The target is holo-[acyl-carrier-protein] synthase from Mycoplasmatota.

Target sequence: MVGIDLVKVSRFNNKTDEFVKKILSDYEQKIFKEVHPDKKPLFLARAWALKEAIFKADNSQADFSKIVVYKKDNKWCSNGFELSISHEGSLLIAIAIKKGKNEC

Starting nanobody, numbered sequentially along the chain: EVQLVESGGGLVQAGGSLRLSCVASGIDIEDSFLAWYRQPPGNERDWVATINFLSTHYADSVKGRFTVSRDNAKNTLYLQMNSLEPEDTATYYCWDINNKIWGQGTLVTVSS

The two are predicted to dock like this:
Amino acid sequence: MVGIDLVKVSRFNNKTDEFVKKILSDYEQKIFKEVHPDKKPLFLARAWALKEAIFKADNSQADFSKIVVYKKDNKWCSNGFELSISHEGSLLIAIAIKKGKNEC
Amino acid sequence: EVQLVESGGGLVQAGGSLRLSCVASGIDIEDSFLAWYRQPPGNERDWVATINFLSTHYADSVKGRFTVSRDNAKNTLYLQMNSLEPEDTATYYCWDINNKIWGQGTLVTVSS
């Protein structure tokens, strides 16, 4: 199953701590605290788009605060999913593919 | 304290329509991630629809027939149910995803 999501980064300007807690896991919130203020909207937009794509690929993943996304070796990762992201100007697109038993 | 109160359930004939309401207190509907679930008699709760920051999503069994929406002024979540089928008979629940709070439920019975 595959999910895709497209967002404008500007939709994530000026978000409250309460909003952030709804979409970021505890791990991501610790990182988010250290992000430069000018880059916080992009951080949120990436997390949102990845998790929305994950939800579209697997509707059991509805609580975004329980999904962990992270970057390792220049690749976006979350358990059970193959992820990719592209960012051009104000637009960001994410794709998620749920790993199956027979996927290699 | 977060509370969710559903209403609008009732008896309806197959092919009919109902609109369910979920009135919220202790949260703002505009900023909330919410879902509708349903529990058919003698069965587990099944996901129906989700509304989050930017998107709405639907279970395959209700796509094209059900629509979720918000009324921020009334702090109310709606579920518009069209082309109802006997298989839609269930108690319908509003769910706050992040706070893990259920409403009390409202019964929908669809007769053939």
């Amino acid at each position: 199953m595959v999910g895709i999501d497209l967002v404008k980064v500007s939709r994530f300007n000026n978000k409250t701590d309460e909003f952030v807690k709804k979409i970021l896991s505890d791990y991501e919130q610790k990182i988010f605290k250290e992000v430069h203020p000018d880059k916080k909207p992009l951080f949120l937009a990436r997390a949102w788009a990845l998790k929305e794509a994950i939800f579209k690929a697997d509707n059991s993943q509805a609580d975004f605060s329980k999904i962990v996304v992270y970057k390792k070796d220049n690749k976006w990762c979350s358990n059970g999913f193959e992820l990719s992201i592209s960012h051009e100007g104000s637009l960001l697109i994410a794709i998620a593919i749920k790993k199956g038993k027979n996927e290699c | 304290e977060v509370q969710l109160v559903e209403s609008g359930g009732g008896l309806v004939q197959a092919g009919g329509s109902l609109r369910l309401s979920c009135v919220a207190s202790g949260i703002d509907i505009e900023d909330s991630f919410l879902a509708w679930y349903r529990q058919p008699p003698g069965n587990e709760r099944d996901w129906v629809a989700t509304i989050n920051f930017l998107s709405t999503h639907y279970a395959d069994s209700v796509k094209g027939r059900f629509t979720v929406s918000r009324d921020n002024a009334k702090n109310t979540l709606y579920l518009q149910m069209n082309s109802l089928e006997p298989e839609d008979t269930a108690t319908y629940y509003c769910w706050d995803i992040n706070n893990k709070i259920w409403g009390q439920g409202t019964l929908v019975t669809v007769s053939s």

All structures and outcomes described here are computational predictions, and none has been tested by experiment.

## Candidate 1: Asn52Asp

Asn52Asp, in the nanobody's CDR2, was predicted to impair binding severely. In the starting design, Asn52 lay against the target's Trp48 and hydrogen-bonded to its Glu52, whereas the variant could not be placed on the target with confidence. Aspartate has nearly the shape of asparagine, but it carries a negative charge and lacks the amide hydrogen-bond donor. The edit probably turned an attraction to the glutamate into a repulsion, and it was dropped.

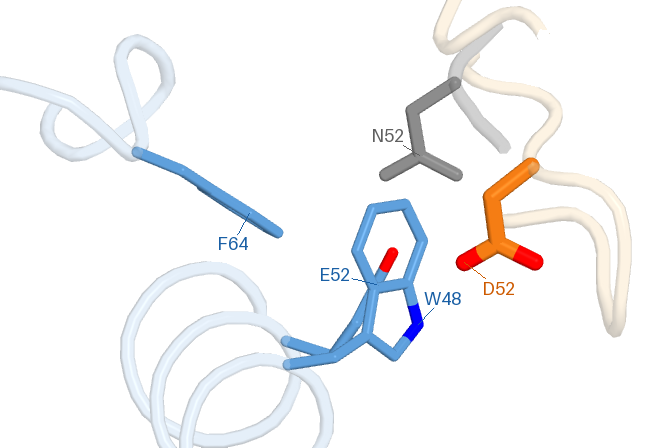
Asn52Asp is shown with the old side chain in gray, the new one in orange, and the target's Trp48, Glu52 and Phe64 in blue. Only one of the repeated predictions is pictured each time, with dashes for its possible hydrogen bonds; some don't hold up in repeat predictions, and the text doesn't count them.

## Candidate 2: Phe33Tyr + Phe53Tyr

Together, Phe33Tyr + Phe53Tyr were predicted to destabilize the complex greatly. Phe33 in CDR1 had rested on the target's Lys22, Ile23 and Trp48, and Phe53 in CDR2 on its Phe12, Lys15, Phe19 and Trp48. No reliable binding mode emerged for the variant. Each edit added a hydroxyl to a ring in largely nonpolar surroundings, where it may have lacked room or a partner, but the pair could not show which mattered more. Both phenylalanines stayed.

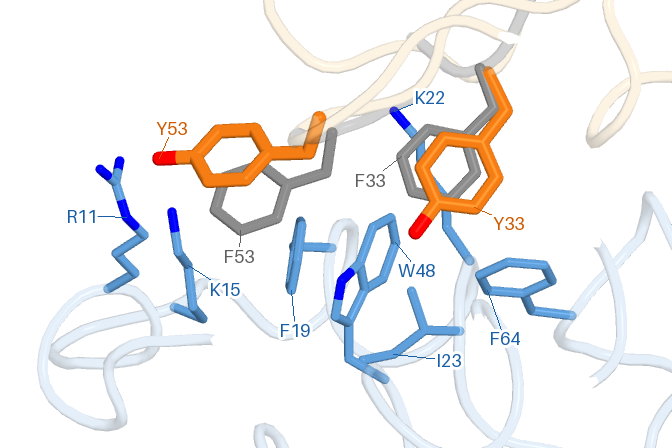
Phe33Tyr + Phe53Tyr are laid onto the earlier design's pose, near target residues including Phe19, Lys22, Ile23 and Trp48.

## Candidate 3: Phe33Ile

A large loss of binding was predicted for Phe33Ile, and the edit was discarded. The ring that had met the target's Lys22, Ile23 and Trp48 gave way to a shorter, branched side chain, and the nanobody's placement became uncertain. Since isoleucine is also hydrophobic, the site appeared to need more than a nonpolar residue, probably the reach and flat face of the phenyl ring.

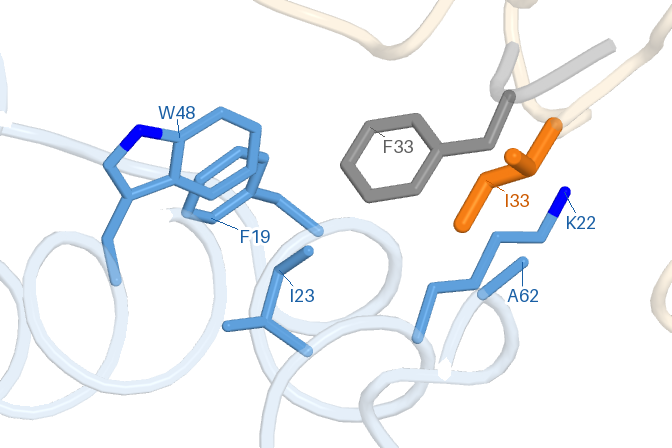
Phe33Ile is shown beside the target's Phe19, Lys22, Ile23, Trp48 and Ala62.

## Candidate 4: His57Tyr + Asn98Ser

His57Tyr + Asn98Ser were predicted to impair binding sharply, and neither was kept. His57 in CDR2 had hydrogen-bonded to the target's Glu52 while touching its Phe55 and Lys56. Asn98 in CDR3 had leaned on the target's Lys22 and made hydrogen bonds to that residue's backbone and to Asp63. The variant gave no trustworthy pose. Tyrosine holds its polar group farther out than histidine, and serine holds its own closer in than asparagine, so either could have missed its partners.

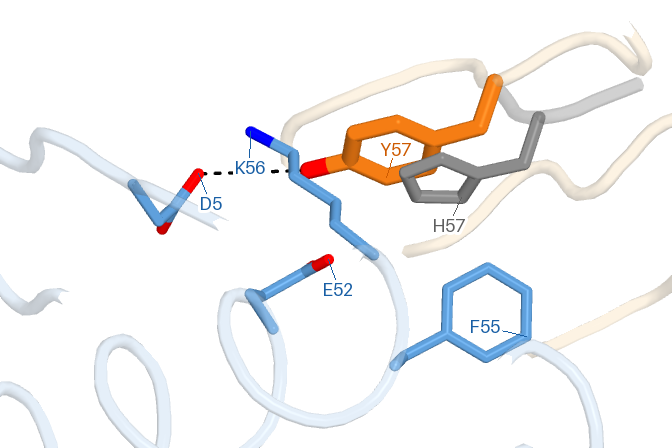
The His57Tyr edit is shown with the target's Asp5, Glu52, Phe55 and Lys56.

## Candidate 5: Ile97Leu

Ile97Leu was predicted to destabilize the complex severely. Ile97 in CDR3 had sat against Asp63 in a target loop, and the leucine variant found no well-defined position on the target. That modest contact did not explain so large an effect. The two residues are isomers, but isoleucine branches at the beta carbon, next to the backbone, which may have helped shape CDR3 or fit it to the loop. Isoleucine was retained.

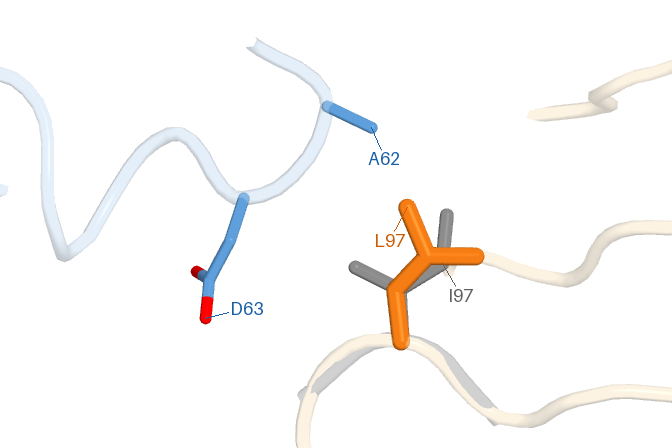
Ile97Leu is shown next to the target's Ala62 and Asp63.

## Candidate 6: Asn52Val + Leu54His

The CDR2 pair Asn52Val + Leu54His was predicted to impair binding heavily and was set aside. Asn52 had engaged the target's Trp48 and Glu52, and Leu54 had touched its Arg11 and Trp48. The new complex was too uncertain for its contacts to be read. Valine cannot hydrogen-bond through its side chain, and histidine brought polarity to a nonpolar contact, so both edits were plausible causes.

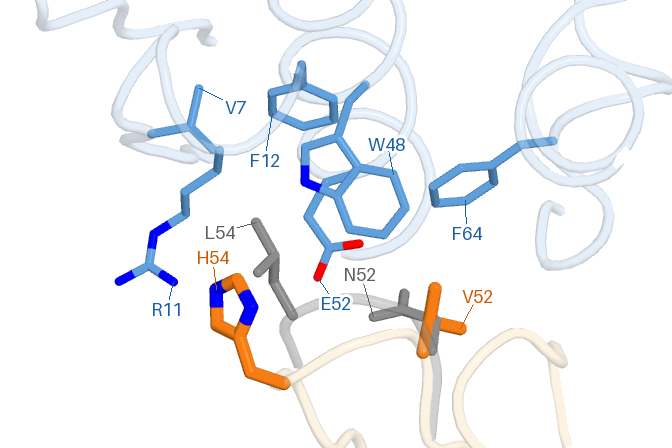
Asn52Val + Leu54His are laid onto the earlier design's pose, near target residues including Arg11, Phe12, Trp48 and Glu52.

## Candidate 7: Asn98Ser

On its own, Asn98Ser was predicted to destabilize the complex greatly. Asparagine had linked the target's Lys22 backbone with its Asp63, and with serine no dependable pose remained. The shorter side chain probably could not span those partners. This edit was enough to account for the loss in candidate 4, which left the effect of His57Tyr unknown. The starting nanobody remained the best design so far.

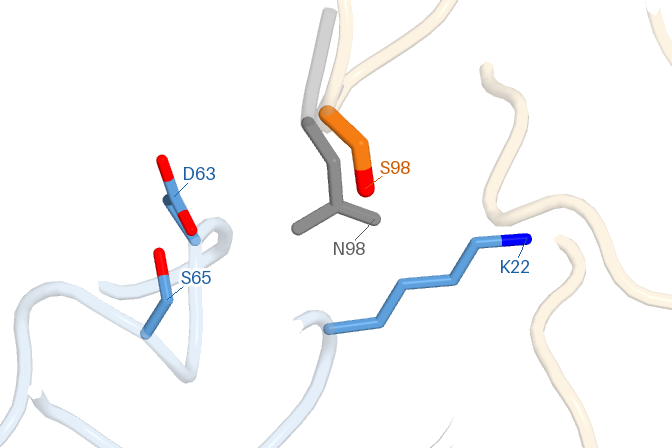
Asn98Ser is shown with the target's Lys22, Asp63 and Ser65.

## Candidate 8: Asp31Leu + Leu54Phe

Asp31Leu + Leu54Phe were predicted to improve binding, and this candidate became the best design so far. In CDR1, Leu31 kept the backbone hydrogen bond that Asp31 had made with the target's Lys22 and added contact with its Glu18. Removing a negative charge near that glutamate may have helped. Phe54 kept the leucine's contacts with the target's Arg11 and Trp48 and also reached Phe12 and Phe19, plausibly filling this aromatic patch more completely.

Neighboring contacts shifted too. The nanobody's Phe53 picked up the target's Lys22 and Ile23, while Phe33 left them and gained the target's Phe64. Asn98 lost its hydrogen bond to the Lys22 backbone. The net gain could not be assigned to either edit alone.

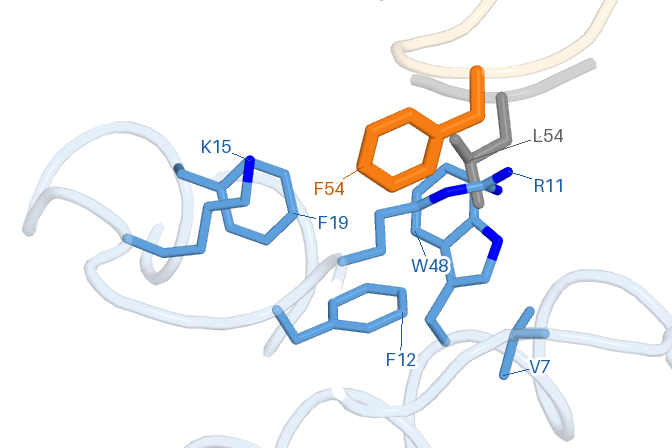
The Leu54Phe edit is shown among the target's Val7, Arg11, Phe12, Lys15, Phe19 and Trp48.

## Candidate 9: Asp28Asn + Asn98Gln

Added to candidate 8, Asp28Asn + Asn98Gln were predicted to stabilize the complex, and both were carried forward. Position 28 in CDR1 had no persistent contact with the target before or after. At position 98, asparagine had by then only rested against the target's Lys22, whereas glutamine hydrogen-bonded to the Lys22 backbone and to Asp63, also lying against the latter. The nanobody's Phe33 regained the target's Ile23, although its Lys100 lost a salt bridge to Asp63.

Glutamine's extra methylene may have let the amide reach both partners, which would agree with the loss seen for the shorter serine. The contacts pointed to position 98, but a contribution from removing the charge at 28 could not be excluded.

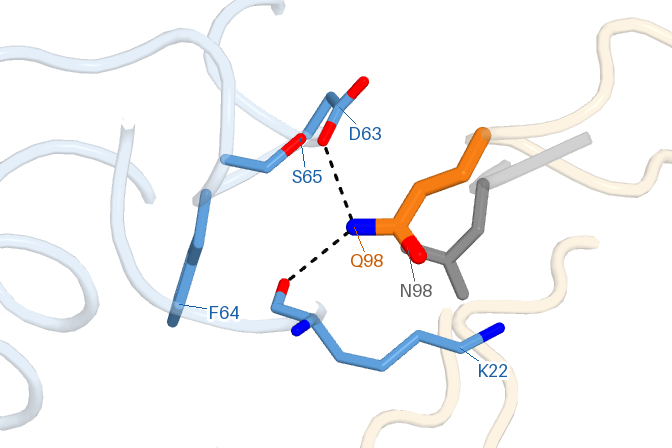
The Asn98Gln edit is shown with the target's Lys22, Asp63, Phe64 and Ser65.

## Candidate 10: Asn52Ser + Ile97Ser

Asn52Ser + Ile97Ser were predicted to impair binding drastically, so candidate 9 stood. Asn52 had still met the target's Trp48 and Glu52, and Ile97 had covered its Ala62 and Asp63. With two serines, the nanobody had no convincing placement. Serine at 52 may have been too short to reach the glutamate, and at 97 it gave up both nonpolar bulk and beta branching. Their separate effects were unresolved.

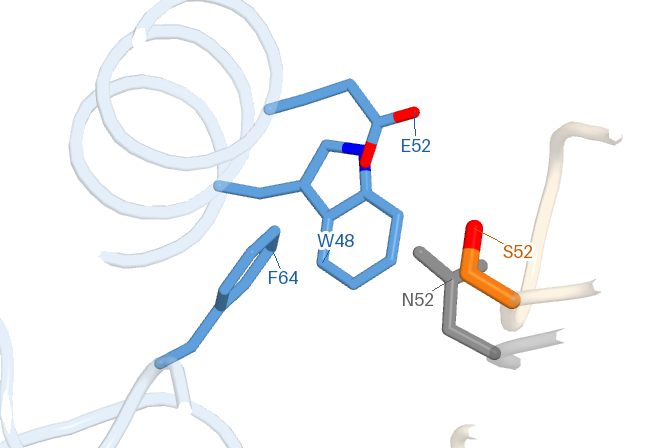
The Asn52Ser edit is shown near the target's Trp48, Glu52 and Phe64.

## Candidate 11: Phe53Pro

Phe53Pro was predicted to improve binding and gave a new best design so far. Phenylalanine had touched the target's Phe19, Lys22, Ile23 and Trp48, and proline kept only Phe19 and Trp48. The nanobody's Leu31 exchanged its backbone hydrogen bond to Lys22 for packing against that residue.

The smaller footprint did not itself explain the gain. Proline restricts the backbone and may have held CDR2 in a shape suited to the target. It may also have eased crowding between the nanobody's Phe33 and Phe54.

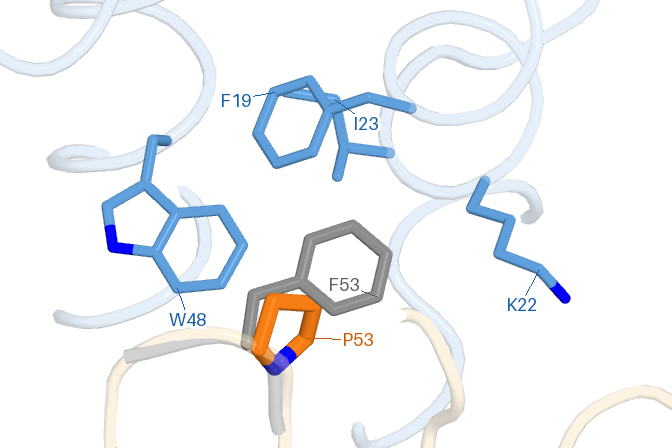
Phe53Pro is shown against the target's Phe19, Lys22, Ile23 and Trp48.

## Candidate 12: Phe33Tyr

Made alone on candidate 11, Phe33Tyr was predicted to destabilize the complex greatly and was rejected. Phe33 had nestled among the target's Lys22, Ile23, Trp48 and Phe64. Tyrosine kept Lys22 and Phe64 and hydrogen-bonded to the Lys22 backbone, and the nanobody's Gln98 also gained a hydrogen bond to Lys22. However, the ring lost Ile23 and Trp48. Accommodating the hydroxyl probably drew it off this hydrophobic surface, at a cost the new hydrogen bonds did not repay.

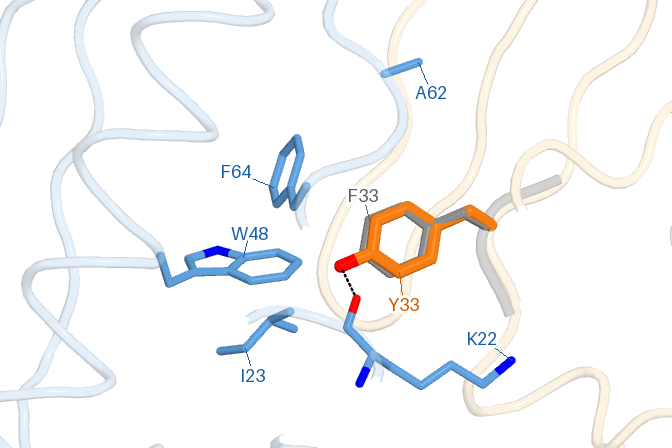
Phe33Tyr is shown among the target's Lys22, Ile23, Trp48, Ala62 and Phe64.

## Candidate 13: His57Lys

His57Lys was predicted to impair binding strongly. Histidine had hydrogen-bonded to the target's Glu52 and lain against its Phe55 and Lys56. Lysine kept Phe55 and touched Asn59, but lost Lys56 and made no bond to Glu52, despite their opposite charges. The compact imidazole probably presented its donor at the right distance, while the flexible lysine may have been steered away by the target's own Lys56. Histidine stayed.

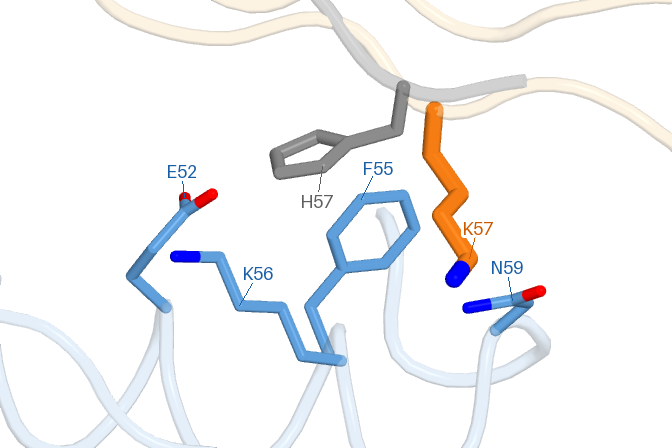
His57Lys is shown with the target's Glu52, Phe55, Lys56 and Asn59.

## Candidate 14: Leu31Ile

Leu31Ile was predicted to leave binding essentially unchanged. Isoleucine kept the leucine's contacts with the target's Glu18 and Lys22 and added Phe19, with no evident benefit. The site seemed to accept either aliphatic shape, perhaps because the long side chains of glutamate and lysine can adjust around it. Leucine was kept.

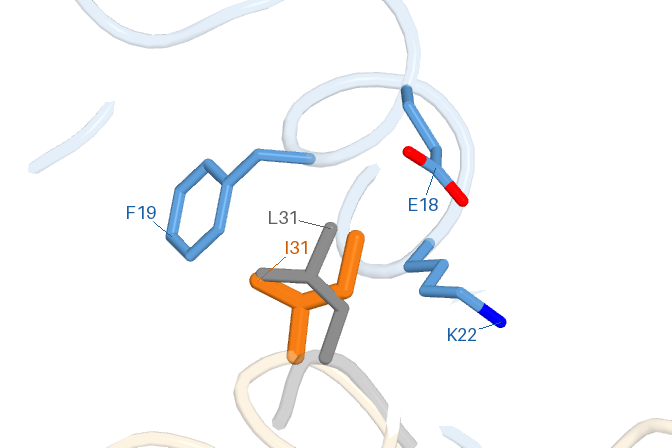
Leu31Ile is shown beside the target's Glu18, Phe19 and Lys22.

## Candidate 15: Phe33Asn + Asn52Asp

Severe destabilization of the complex was predicted for Phe33Asn + Asn52Asp, and neither edit was adopted. The variant had no credible pose. It replaced the ring that met the target's Lys22, Ile23, Trp48 and Phe64 with a small polar group, and put a carboxylate where Asn52 had bonded to the target's Glu52. Asn52Asp had already been highly damaging alone in the starting design, so this said little about Phe33Asn itself.

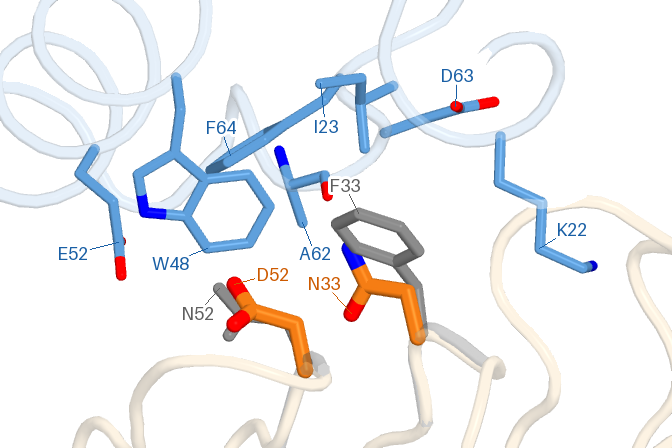
Phe33Asn + Asn52Asp are laid onto the earlier design's pose, near target residues including Lys22, Ile23, Trp48, Glu52 and Phe64.

## Candidate 16: Ser32Leu + Phe54Ile

Ser32Leu + Phe54Ile were predicted to impair binding and were not kept. Position 32 in CDR1 only grazed the target's Lys22 as either residue. Ile54 touched the same target residues as Phe54, namely Arg11, Phe12, Phe19 and Trp48. Nearby, the nanobody's Pro53 lost the target's Trp48, while Leu31 gained Phe19. These small shifts gave no clear explanation. Isoleucine may have filled the aromatic patch less snugly, or the bulkier residue at 32 may have disturbed CDR1.

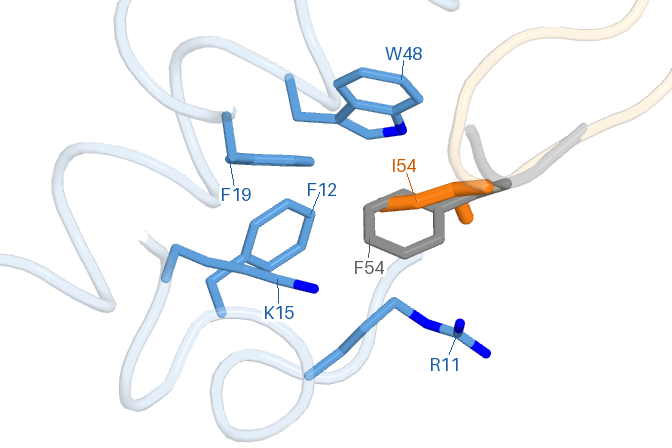
The Phe54Ile edit is shown among the target's Arg11, Phe12, Lys15, Phe19 and Trp48.

## Candidate 17: Ile97Val

With Ile97Val, the predicted stability of the complex stayed about the same, and isoleucine remained in place. Valine covered the target's Ala62 and Asp63 just as isoleucine had. It shares the beta branch that leucine and serine lack, which suggested that shape near the backbone mattered more than length, although leucine had been tried in the starting design and serine only in a pair.

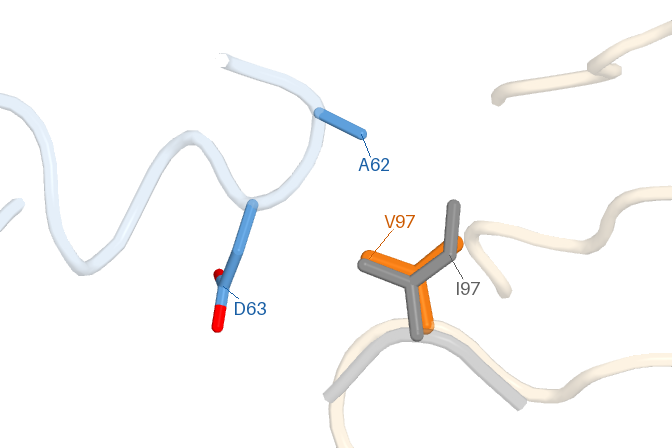
Ile97Val is shown next to the target's Ala62 and Asp63.

## Candidate 18: Pro53Phe + Gln98Ser

Pro53Phe + Gln98Ser were predicted to destabilize the complex and were dropped. Phe53 again spread beyond the target's Phe19 and Trp48 to Lys22 and Ile23, but the nanobody's Leu31 lost Lys22, and its Phe33 lost both Lys22 and Ile23. The large ring thus seemed to compete with its neighbors for the same surface. Ser98 lost the glutamine's hydrogen bonds to the target's Lys22 backbone and Asp63, and merely brushed those residues. Both edits agreed with earlier losses or reversed earlier gains, so both may have contributed.

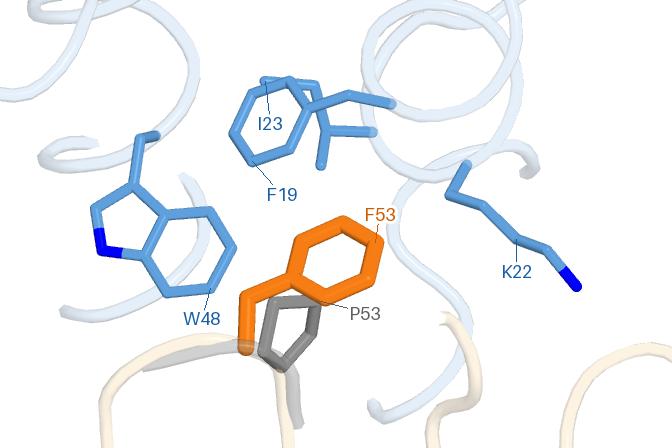
The Pro53Phe edit is shown with the target's Phe19, Lys22, Ile23 and Trp48.

## The best design and what the target favors

Candidate 11 was the best design overall, carrying Asp28Asn + Asp31Leu + Phe53Pro + Leu54Phe + Asn98Gln. It was predicted to bind far better than the starting nanobody, with a confidently modelled interface.

Final sequence: EVQLVESGGGLVQAGGSLRLSCVASGINIELSFLAWYRQPPGNERDWVATINPFSTHYADSVKGRFTVSRDNAKNTLYLQMNSLEPEDTATYYCWDIQNKIWGQGTLVTVSS

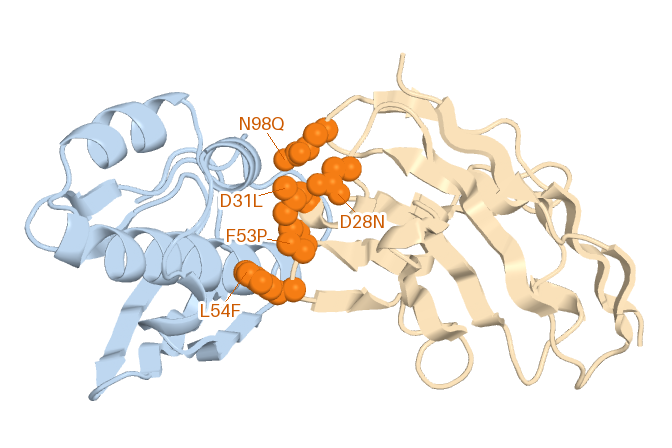
The final complex is shown with the target in pale blue, the nanobody in pale orange, and the side chains that differ from the start as orange spheres.

The predictions favored closely fitted nonpolar side chains around the target's Trp48. The nanobody's Phe33 covered the side formed by Lys22, Ile23 and Phe64, and neither isoleucine nor tyrosine could replace it. Phe54 covered the side formed by Arg11, Phe12 and Phe19, though its benefit was never isolated. Between them, proline at 53 did better than phenylalanine. At position 31, leucine and isoleucine served about equally against the target's Glu18 and Lys22.

The target's acidic residues appeared to call for neutral hydrogen-bonding groups of suitable reach. Its Glu52 was held by the nanobody's Asn52, Ser55 and His57, while its Asp63 and Lys22 backbone were bridged by Gln98. Position 97 favored beta-branched isoleucine or valine against the target's Ala62 and Asp63. The framework residue Trp47, along with Thr50 in CDR2, touched the target's Asn59 and Phe55 respectively, but neither was varied, and nor was Ser55.

The predictions argued against a negative charge at 52, lysine at 57, leucine at 97, serine at 98, and a ring hydroxyl or a smaller aliphatic side chain at 33. They favored preserving the packing on the target's Trp48 and the hydrogen bonds to its Glu52 and Asp63 over simply adding contacts.